Editing a nanobody against a methyltransferase domain protein

The target is a methyltransferase type 11 domain-containing protein: MSGTVDDKYYQVIKPAGFAERLLIAAREKIYADFLAQMQPSHDSRIADIGISDVVTDGANVLERNYPHLANVTACGIGSAENFQRAFPAVHYRQIEPNAPLPFADNTFDIATANAVLEHVGSTVNQINFVRELARIARRVFISVPHRYFPVEHHTAIPLLHYNDRSFSAACALLGKSSWSDEANLILMTRAKLARLAAEAAPDIDAKIGTTGLNLGPFSSNLYLALKKRI

The starting nanobody, numbered sequentially rather than by an antibody scheme: QVQLQESGGGLVQAGGSLRLSCAASGSTFSIVDMGWYRQAPGKQRELVAVISGGDTEYADSVKGRFTISRDNAKNTVYLQMDSLRPEDTAVYYCNAVTLGEYVREYWGQGTQVTVSS

Predicted structure:
């Protein structure tokens, strides 16, 4: 009697593509940094602002990884039928873009938003978005793509997005001019996040860090963590 | 840890120009941006301009009339204000944001700008 398996019946599954593996690794790091900064307990009430109804895109970092989904309230601008089907334990609340969130002050222990802040249309909307997250929760974790990462996540334009003029020129040359529009995408830097935090939450401890994938001195993502004192 | 010293305010007639200066001292290596805010009587303080590295941003109300610049050797930021209007009358505050473990914000004492009609 032999437990060996004939090699012709063994199928080696090819690994995902290089870009897909990088994206997965980046999101795993974002979740790890969320845990380190927010330190949720099993009772923590968490708001996730700006979920994706394209569940297979992996953008719902919290819901894919967090074990206590019954304590999660997810918010999005649509009906989110696919999201609700995939995560039936999560409470879903439809919201209006760039409007006050439909929650009282400090309703949540933690509010998080991943890859939302860069899409809210203007710097004023970014300030209001951060201010609203800080209003509804005691701790806030926001992640965004990093402007200085060699490959910009939304446009895939390498190394040219280090300033707005070169980024806009590259977008125009590649026929992607709509991606440089401020209403669609606002590239984020450490200085810009720091300014947003100072404007939106001047009385709250704000920490900025790198997350996601590192390529030498560059990070693919940044985070902003806000922590109210008592 | 960061001290900001403003200068250059005063009275000017509409259509005129004025240049504000703000010198930073102390732990200036941690500054990630500097900027100017203004506050007119009875109004909220509003952002005027910021400079971060080589990047600049302006409030819509001052675009094309105001220019922010920085002299790194002097740790000084400037606001060149051209084509001044009576609605530009305000106290102008220099601001710096530092990034250590936490974001910190520092303010100058403010300098009065008065634009007569």
């Amino acid at each position: 009697m032999s437990g060996t398996v004939d090699d012709k019946y063994y199928q080696v599954i090819k690994p995902a593509g290089f870009a897909e593996r990088l994206l997965i690794a980046a999101r795993e790091k974002i979740y790890a940094d969320f845990l380190a900064q927010m330190q949720p307990s099993h009772d923590s009430r968490i708001a996730d602002i700006g979920i994706s109804d394209v569940v297979t895109d992996g953008a719902n970092v919290l819901e894919r990884n967090y074990p206590h989904l019954a304590n999660v309230t997810a918010c999005g601008i649509g009906s989110a039928e696919n999201f609700q089907r995939a995560f039936p334990a999560v409470h879903y609340r439809q919201i209006e873009p760039n409007a006050p969130l439909p929650f009282a002050d400090n309703t949540f222990d933690i509010a998080t938003a991943n890859a939302v802040l860069e899409h809210v249309g203007s710097t004023v909307n970014q300030i209001n978005f951060v201010r609203e997250l800080a209003r509804i929760a005691r701790r806030v974790f926001i992640s965004v793509p990093h402007r200085y990462f060699p490959v910009e996540h939304h446009t895939a334009i390498p190394l040219l997005h280090y300033n707005d003029r070169s980024f806009s020129a590259a977008c125009a040359l590649l026929g992607k001019s709509s991606w440089s529009d401020e209403a669609n995408l606002i590239l984020m830097t450490r200085a810009k996040l720091a300014r947003l935090a100072a404007e939106a939450a001047p009385d709250i401890d704000a920490k900025i860090g790198t997350t996601g994938l590192n390529l030498g001195p560059f990070s693919s993502n940044l985070y902003l963590a806000l922590k109210k004192r008592i | 840890q960061v001290q900001l010293q403003e200068s250059g305010g005063g009275l000017v007639q509409a259509g005129g120009s004025l240049r504000l200066s703000c010198a930073a001292s102390g732990s200036t290596f941690s500054i990630v941006d500097m900027g100017w805010y203004r506050q007119a009587p009875g109004k909220q303080r509003e952002l005027v301009a910021v400079i971060s590295g080589g990047d600049t941003e302006y409030a819509d109300s001052v675009k094309g009339r105001f220019t922010i610049s920085r002299d790194n050797a002097k740790n000084t930021v400037y606001l060149q204000m051209d084509s001044l209007r009576p609605e530009d009358t305000a106290v102008y505050y220099c601001n710096a944001v530092t990034l250590g473990e936490y974001v910190r914000e520092y303010w100058g004492q403010g300098t009065q700008v008065t634009v007569s009609s």

Nothing here is measured; every structure and outcome is a computed prediction.

Q: What is the expected binding outcome of M34L?

A: Probably unchanged binding. Neither methionine nor leucine at this CDR1 position keeps up a contact with the target, which likely explains the indifference. The starting design remains the parent, the design on which the next edit is made.

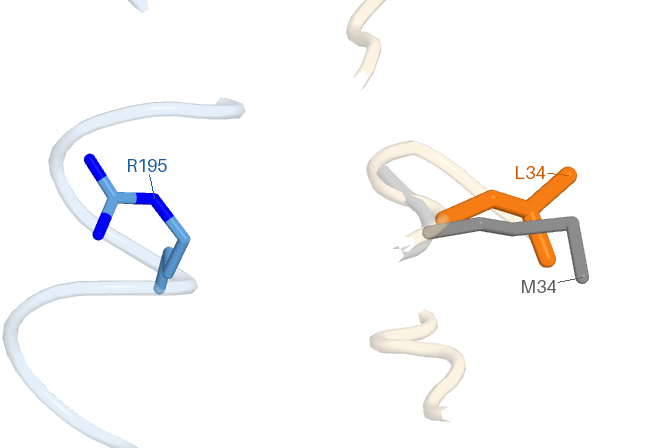
M34L is shown with target Arg195, with the old side chain gray, the new one orange and the target blue. Each close-up shows one of several predicted models, with close polar atoms joined by dashes; only those that persist from model to model count as bonds in the text.

Q: Would the E105R variant be preferred over the parent for engaging the target?

A: Yes, it is predicted to bind better. Glu105 in CDR3 rests against target Ala198. Arginine keeps that contact, hydrogen bonds to the Ala198 backbone and forms a salt bridge with target Glu199. Replacing a negative charge with a positive one near this acid plausibly accounts for the gain. This design becomes the parent.

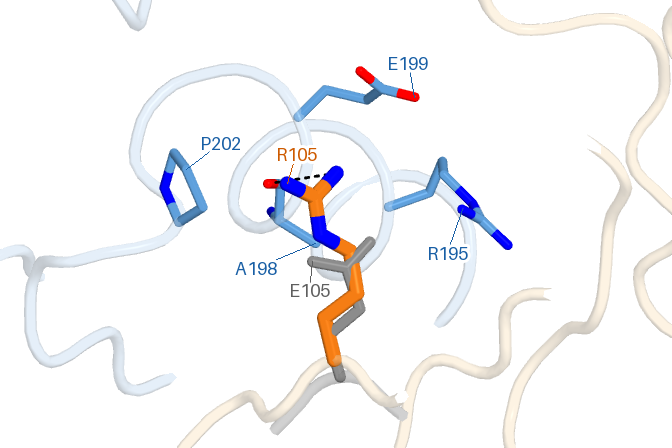
E105R is shown with target Arg195, Ala198, Glu199 and Pro202.

Q: Do D33Y and E57S together strengthen binding to the target?

A: No, predicted binding gets much weaker. In CDR1, Tyr33 still lies against target Arg195 but cannot form the salt bridge that Asp33 makes. In CDR2, Ser57 gives up the glutamate's salt bridge to target Lys192 and its hydrogen bond to Thr123. Binder Tyr37 and Asn95 also lose hydrogen bonds to Arg195. Removing both acids from this basic patch is the likely cost, though their shares cannot be separated. The parent stays.

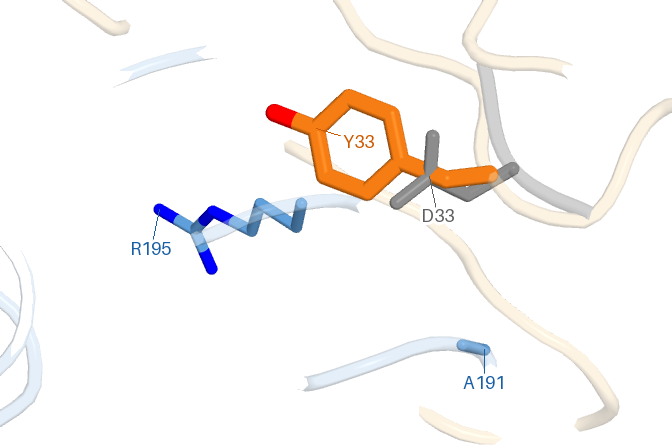
D33Y is shown with target Ala191 and Arg195.

Q: Does the nanobody bind the target better with F29S and D33E?

A: Yes, modelled binding improves, and both CDR1 edits carry forward. Position 29 has no lasting target contact before or after. Glu33 preserves the packing and salt bridge with target Arg195 on a longer side chain. Its surroundings shift: binder Leu47 and Glu57 now engage Arg195, while Tyr37 and Asn95 lose their hydrogen bonds to it, and binder Asp55 gains one to target Tyr148. This rearrangement may be the benefit, but neither edit is tested alone.

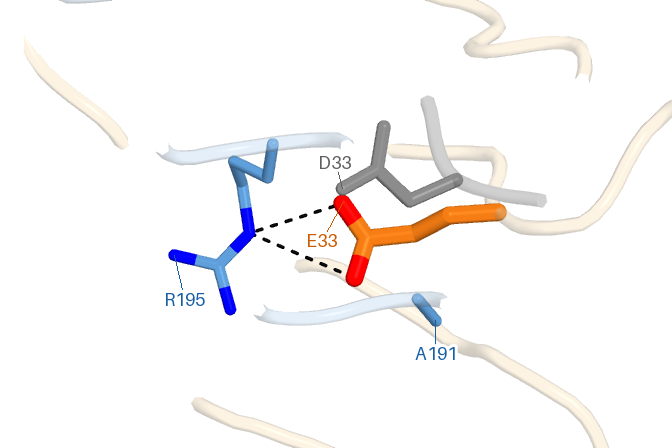
D33E is shown with target Ala191 and Arg195.

Q: Which direction does binding move with L99N and R105Q?

A: Sharply downward, by prediction. Leu99 in CDR3 fits against target Arg190 and Ile208, which the polar asparagine only grazes. Gln105 stays on target Ala198 but loses the salt bridge with Glu199. The design sacrifices both nonpolar packing and a charge pair, and either could contribute. The parent is kept.

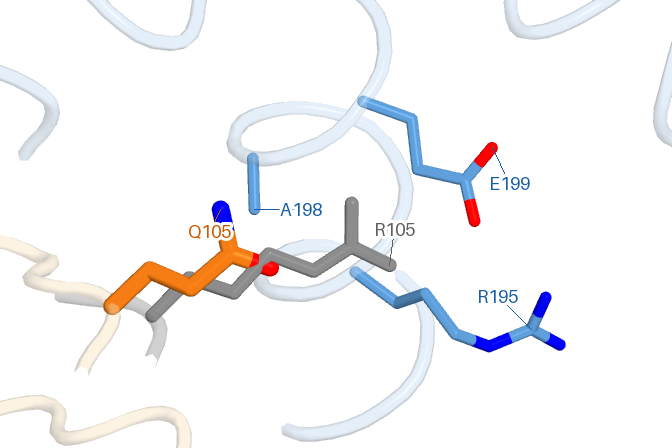
R105Q is shown with target Arg195, Ala198 and Glu199.

Q: What is the expected binding outcome of V32I with Y102F?

A: Probably about the same binding. Ile32 in CDR1 keeps valine's contact with target Ala191 and also reaches Arg190. Phe102 in CDR3 lies against target Asp205 and Lys207 as tyrosine does, suggesting that the hydroxyl is dispensable. The parent is unchanged.

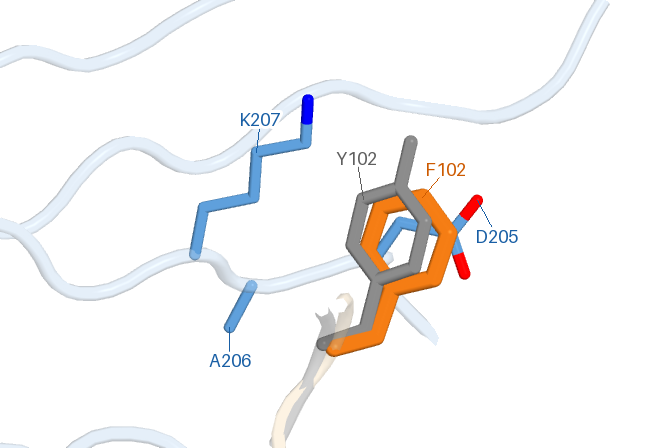
Y102F is shown with target Asp205, Ala206 and Lys207.

Q: Would a design with Y102G and V103R be preferred over the parent?

A: No, the parent is predicted to bind far better and is retained. Its Val103 in CDR3 nestles among target Ala194, Ala206 and Ile208, between a helix and a strand, and makes a backbone-to-backbone hydrogen bond with Ala206. The variant cannot be placed reliably on the target, so its contacts are unknown. Arginine is plausibly too long and polar for this nonpolar spot, while glycine removes the neighboring ring and may loosen the loop.

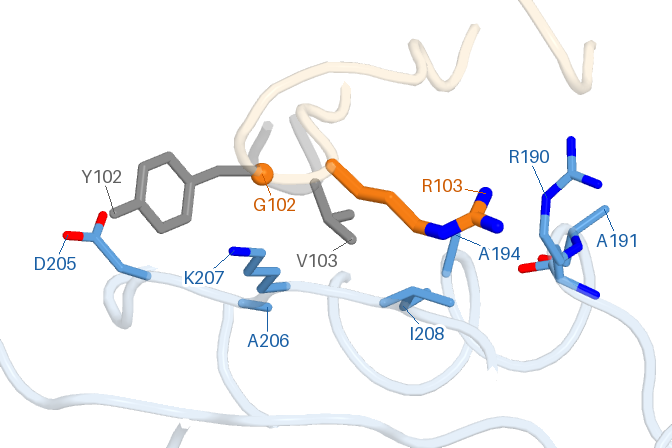
V103R and Y102G are laid onto the parent's pose, with target residues including Ala194, Asp205, Ala206, Lys207 and Ile208.

Q: Do E33N, G100D and R105Q strengthen binding?

A: No, computed binding stays about the same, so the parent stands. Asn33 trades the salt bridge with target Arg195 for packing on Ala191 and a hydrogen bond to its backbone. Position 100 in CDR3 has no stable target contact as either residue. Gln105 again loses the bridge to target Glu199, but binder Tyr37 now touches that residue, and binder Asp55 pairs with target Arg147. The new contacts may offset the losses. Since R105Q is tolerated here, L99N becomes the likelier cause of the earlier drop.

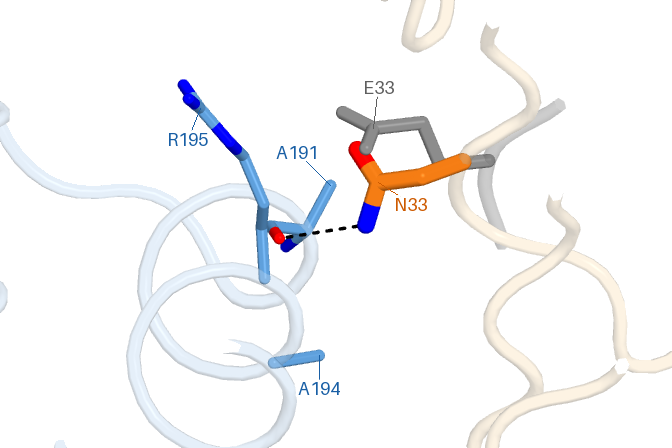
E33N is shown with target Ala191, Ala194 and Arg195.

Q: Does the nanobody bind better with V103S?

A: No, it is predicted to bind far worse, and the edit is dropped. No dependable bound arrangement emerges. Serine could in principle keep the backbone hydrogen bond to target Ala206, so the likely loss is valine's nonpolar packing against target Ala194, Ala206 and Ile208. This lone edit shows that position 103 matters in its own right.

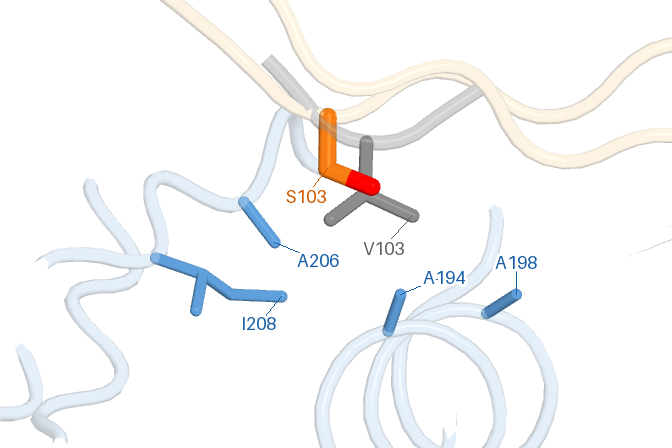
V103S is shown with target Ala194, Ala198, Ala206 and Ile208.

Q: Which direction does binding move with E33Y and E57W?

A: Steeply downward in the prediction. In the parent, Glu33 pairs with target Arg195, and Glu57 with both Lys192 and Arg195. Bulky aromatic rings cannot supply those charges, and the variant's position on the target is uncertain. As with D33Y and E57S, losing both acids seems costly, although tyrosine at 33 is common to both designs and may itself do harm. The parent stays.

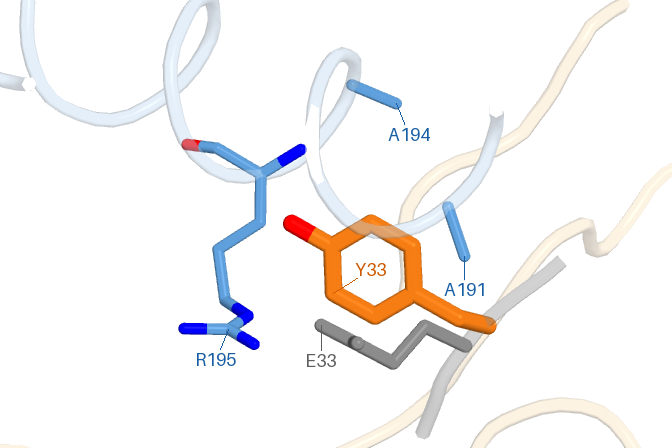
E33Y is laid onto the parent's pose, with target Ala191, Ala194 and Arg195.

Q: What is the expected binding outcome of V50W with V103L?

A: Probably greatly diminished binding. Val50 in CDR2 sits against target Arg195, and Val103 occupies the spot between helix and strand. Both replacements are hydrophobic but larger, and the variant yields no trustworthy complex. Crowding at either site is a reasonable guess. Neither edit is kept.

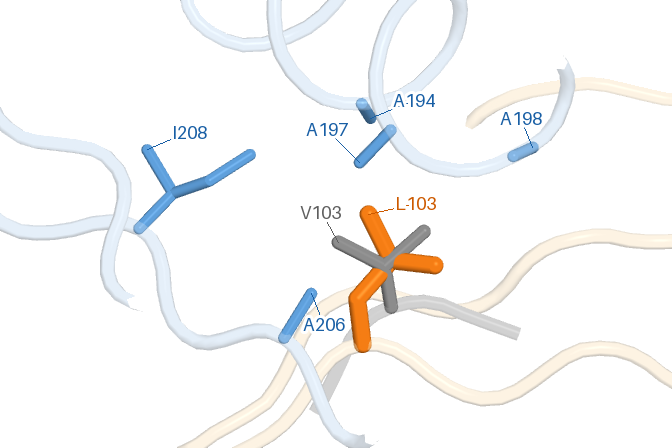
V103L is shown with target Ala194, Ala197, Ala198, Ala206 and Ile208.

Q: Would the V32P variant be preferred over the parent?

A: No, the parent is expected to bind far better and remains in place. Val32 touches target Ala191, whereas the proline design has no well-defined binding mode. Proline restricts the backbone and removes its amide hydrogen, so it may distort CDR1 right beside Glu33. The contacts alone do not settle the cause.

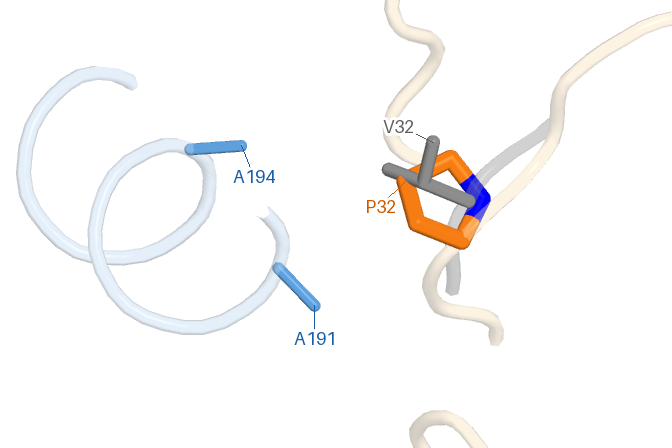
V32P is shown with target Ala191 and Ala194.

Q: Does V97Y strengthen binding?

A: No, modelled binding gets weaker, and the edit is set aside. Val97 in CDR3 contacts target Ala194, and tyrosine extends to Arg195 and Ala198 as well. The added contacts do not explain the decline. Perhaps the large ring fits awkwardly so close to the helix.

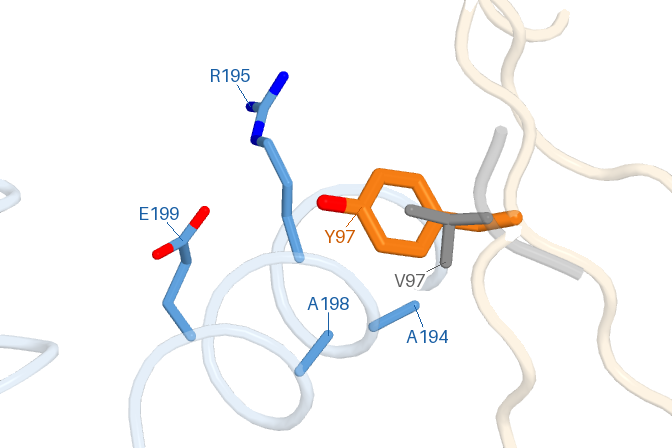
V97Y is shown with target Ala194, Arg195, Ala198 and Glu199.

Q: Does the nanobody bind better with D55V, L99I and Y102R?

A: No, far worse, according to the prediction. Val55 in CDR2 leans on target Arg147 but lacks aspartate's hydrogen bond to Tyr148. Ile99 retains contact with target Arg190 and Ile208 and adds Ala194. Arg102 stays on target Asp205 but leaves Lys207, whose like charge may repel it. The edits at 55 and 102 look the more suspect, though none is isolated. The parent is kept.

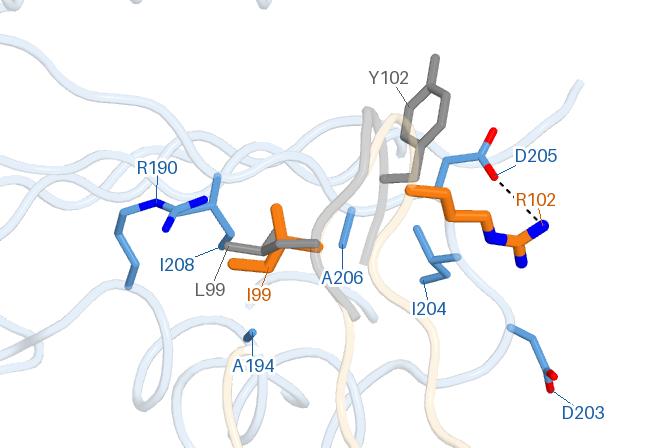
L99I and Y102R are shown with target residues including Arg190, Ala194, Asp205 and Ile208.

Q: Which direction does binding move with S52A, V97I and Y102F?

A: Upward, by prediction, and all three edits are kept. Position 52 in CDR2 only brushes target Ala191 as either residue. Ile97 holds target Ala194 and reaches Arg195, while Phe102 keeps target Asp205 but loses Lys207. Binder Asp55 also gains a salt bridge with target Arg147. A modest aliphatic extension at 97 may suit the helix where tyrosine does not, but the credit belongs to the combination.

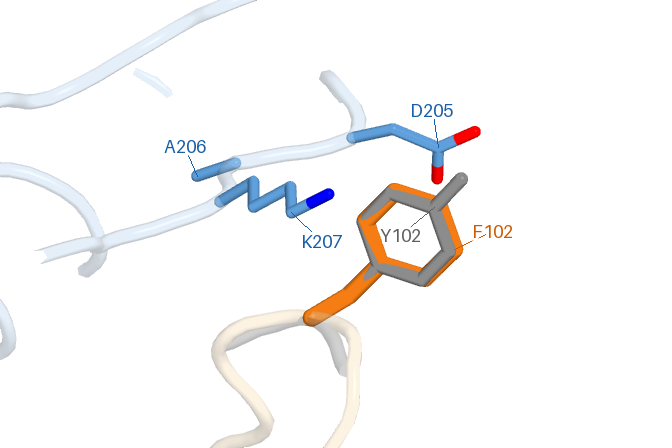
Y102F is shown with target Asp205, Ala206 and Lys207.

The best design overall carries F29S, D33E, S52A, V97I, Y102F and E105R. It is predicted to bind far better than the starting nanobody, with a confidently modelled interface.

Its sequence is: QVQLQESGGGLVQAGGSLRLSCAASGSTSSIVEMGWYRQAPGKQRELVAVIAGGDTEYADSVKGRFTISRDNAKNTVYLQMDSLRPEDTAVYYCNAITLGEFVRRYWGQGTQVTVSS

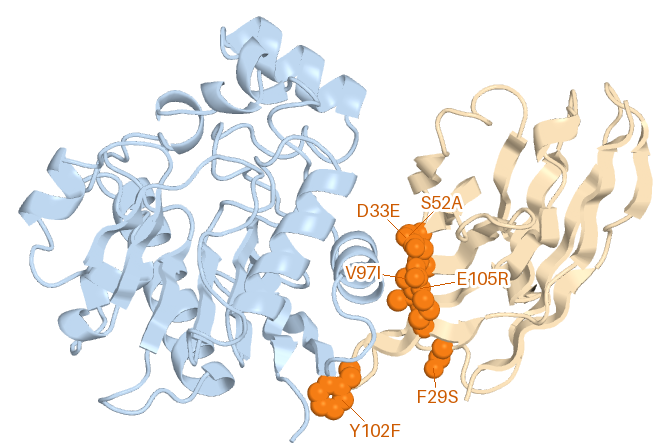
The final complex is shown with the target pale blue, the binder pale orange and the side chains that differ from the start as orange spheres.

Against this target, the predictions favor compact hydrophobic side chains in CDR3 over the patch formed by target Ala194, Ala206 and Ile208. Valine at binder position 103, with its backbone bond to the target strand, is the clearest preference. Around it, the best design has isoleucine at 97, leucine at 99 and an aromatic ring at 102. Valines at binder positions 32 and 50 rest on the target helix, and isoleucine appears tolerable at 32.

The predictions also favor complementary charges: binder glutamates at 33 and 57 facing target Lys192 and Arg195, aspartate at 55 facing target Arg147 and Tyr148, and arginine at 105 facing target Glu199. Neutral amides at 33 and 105 can serve when other contacts appear to compensate. The changes to avoid are a polar residue at 103 and probably at 99, proline at 32, tyrosine at 97, enlarging 50 and 103 together, and replacing the acids at 33 and 57 at once.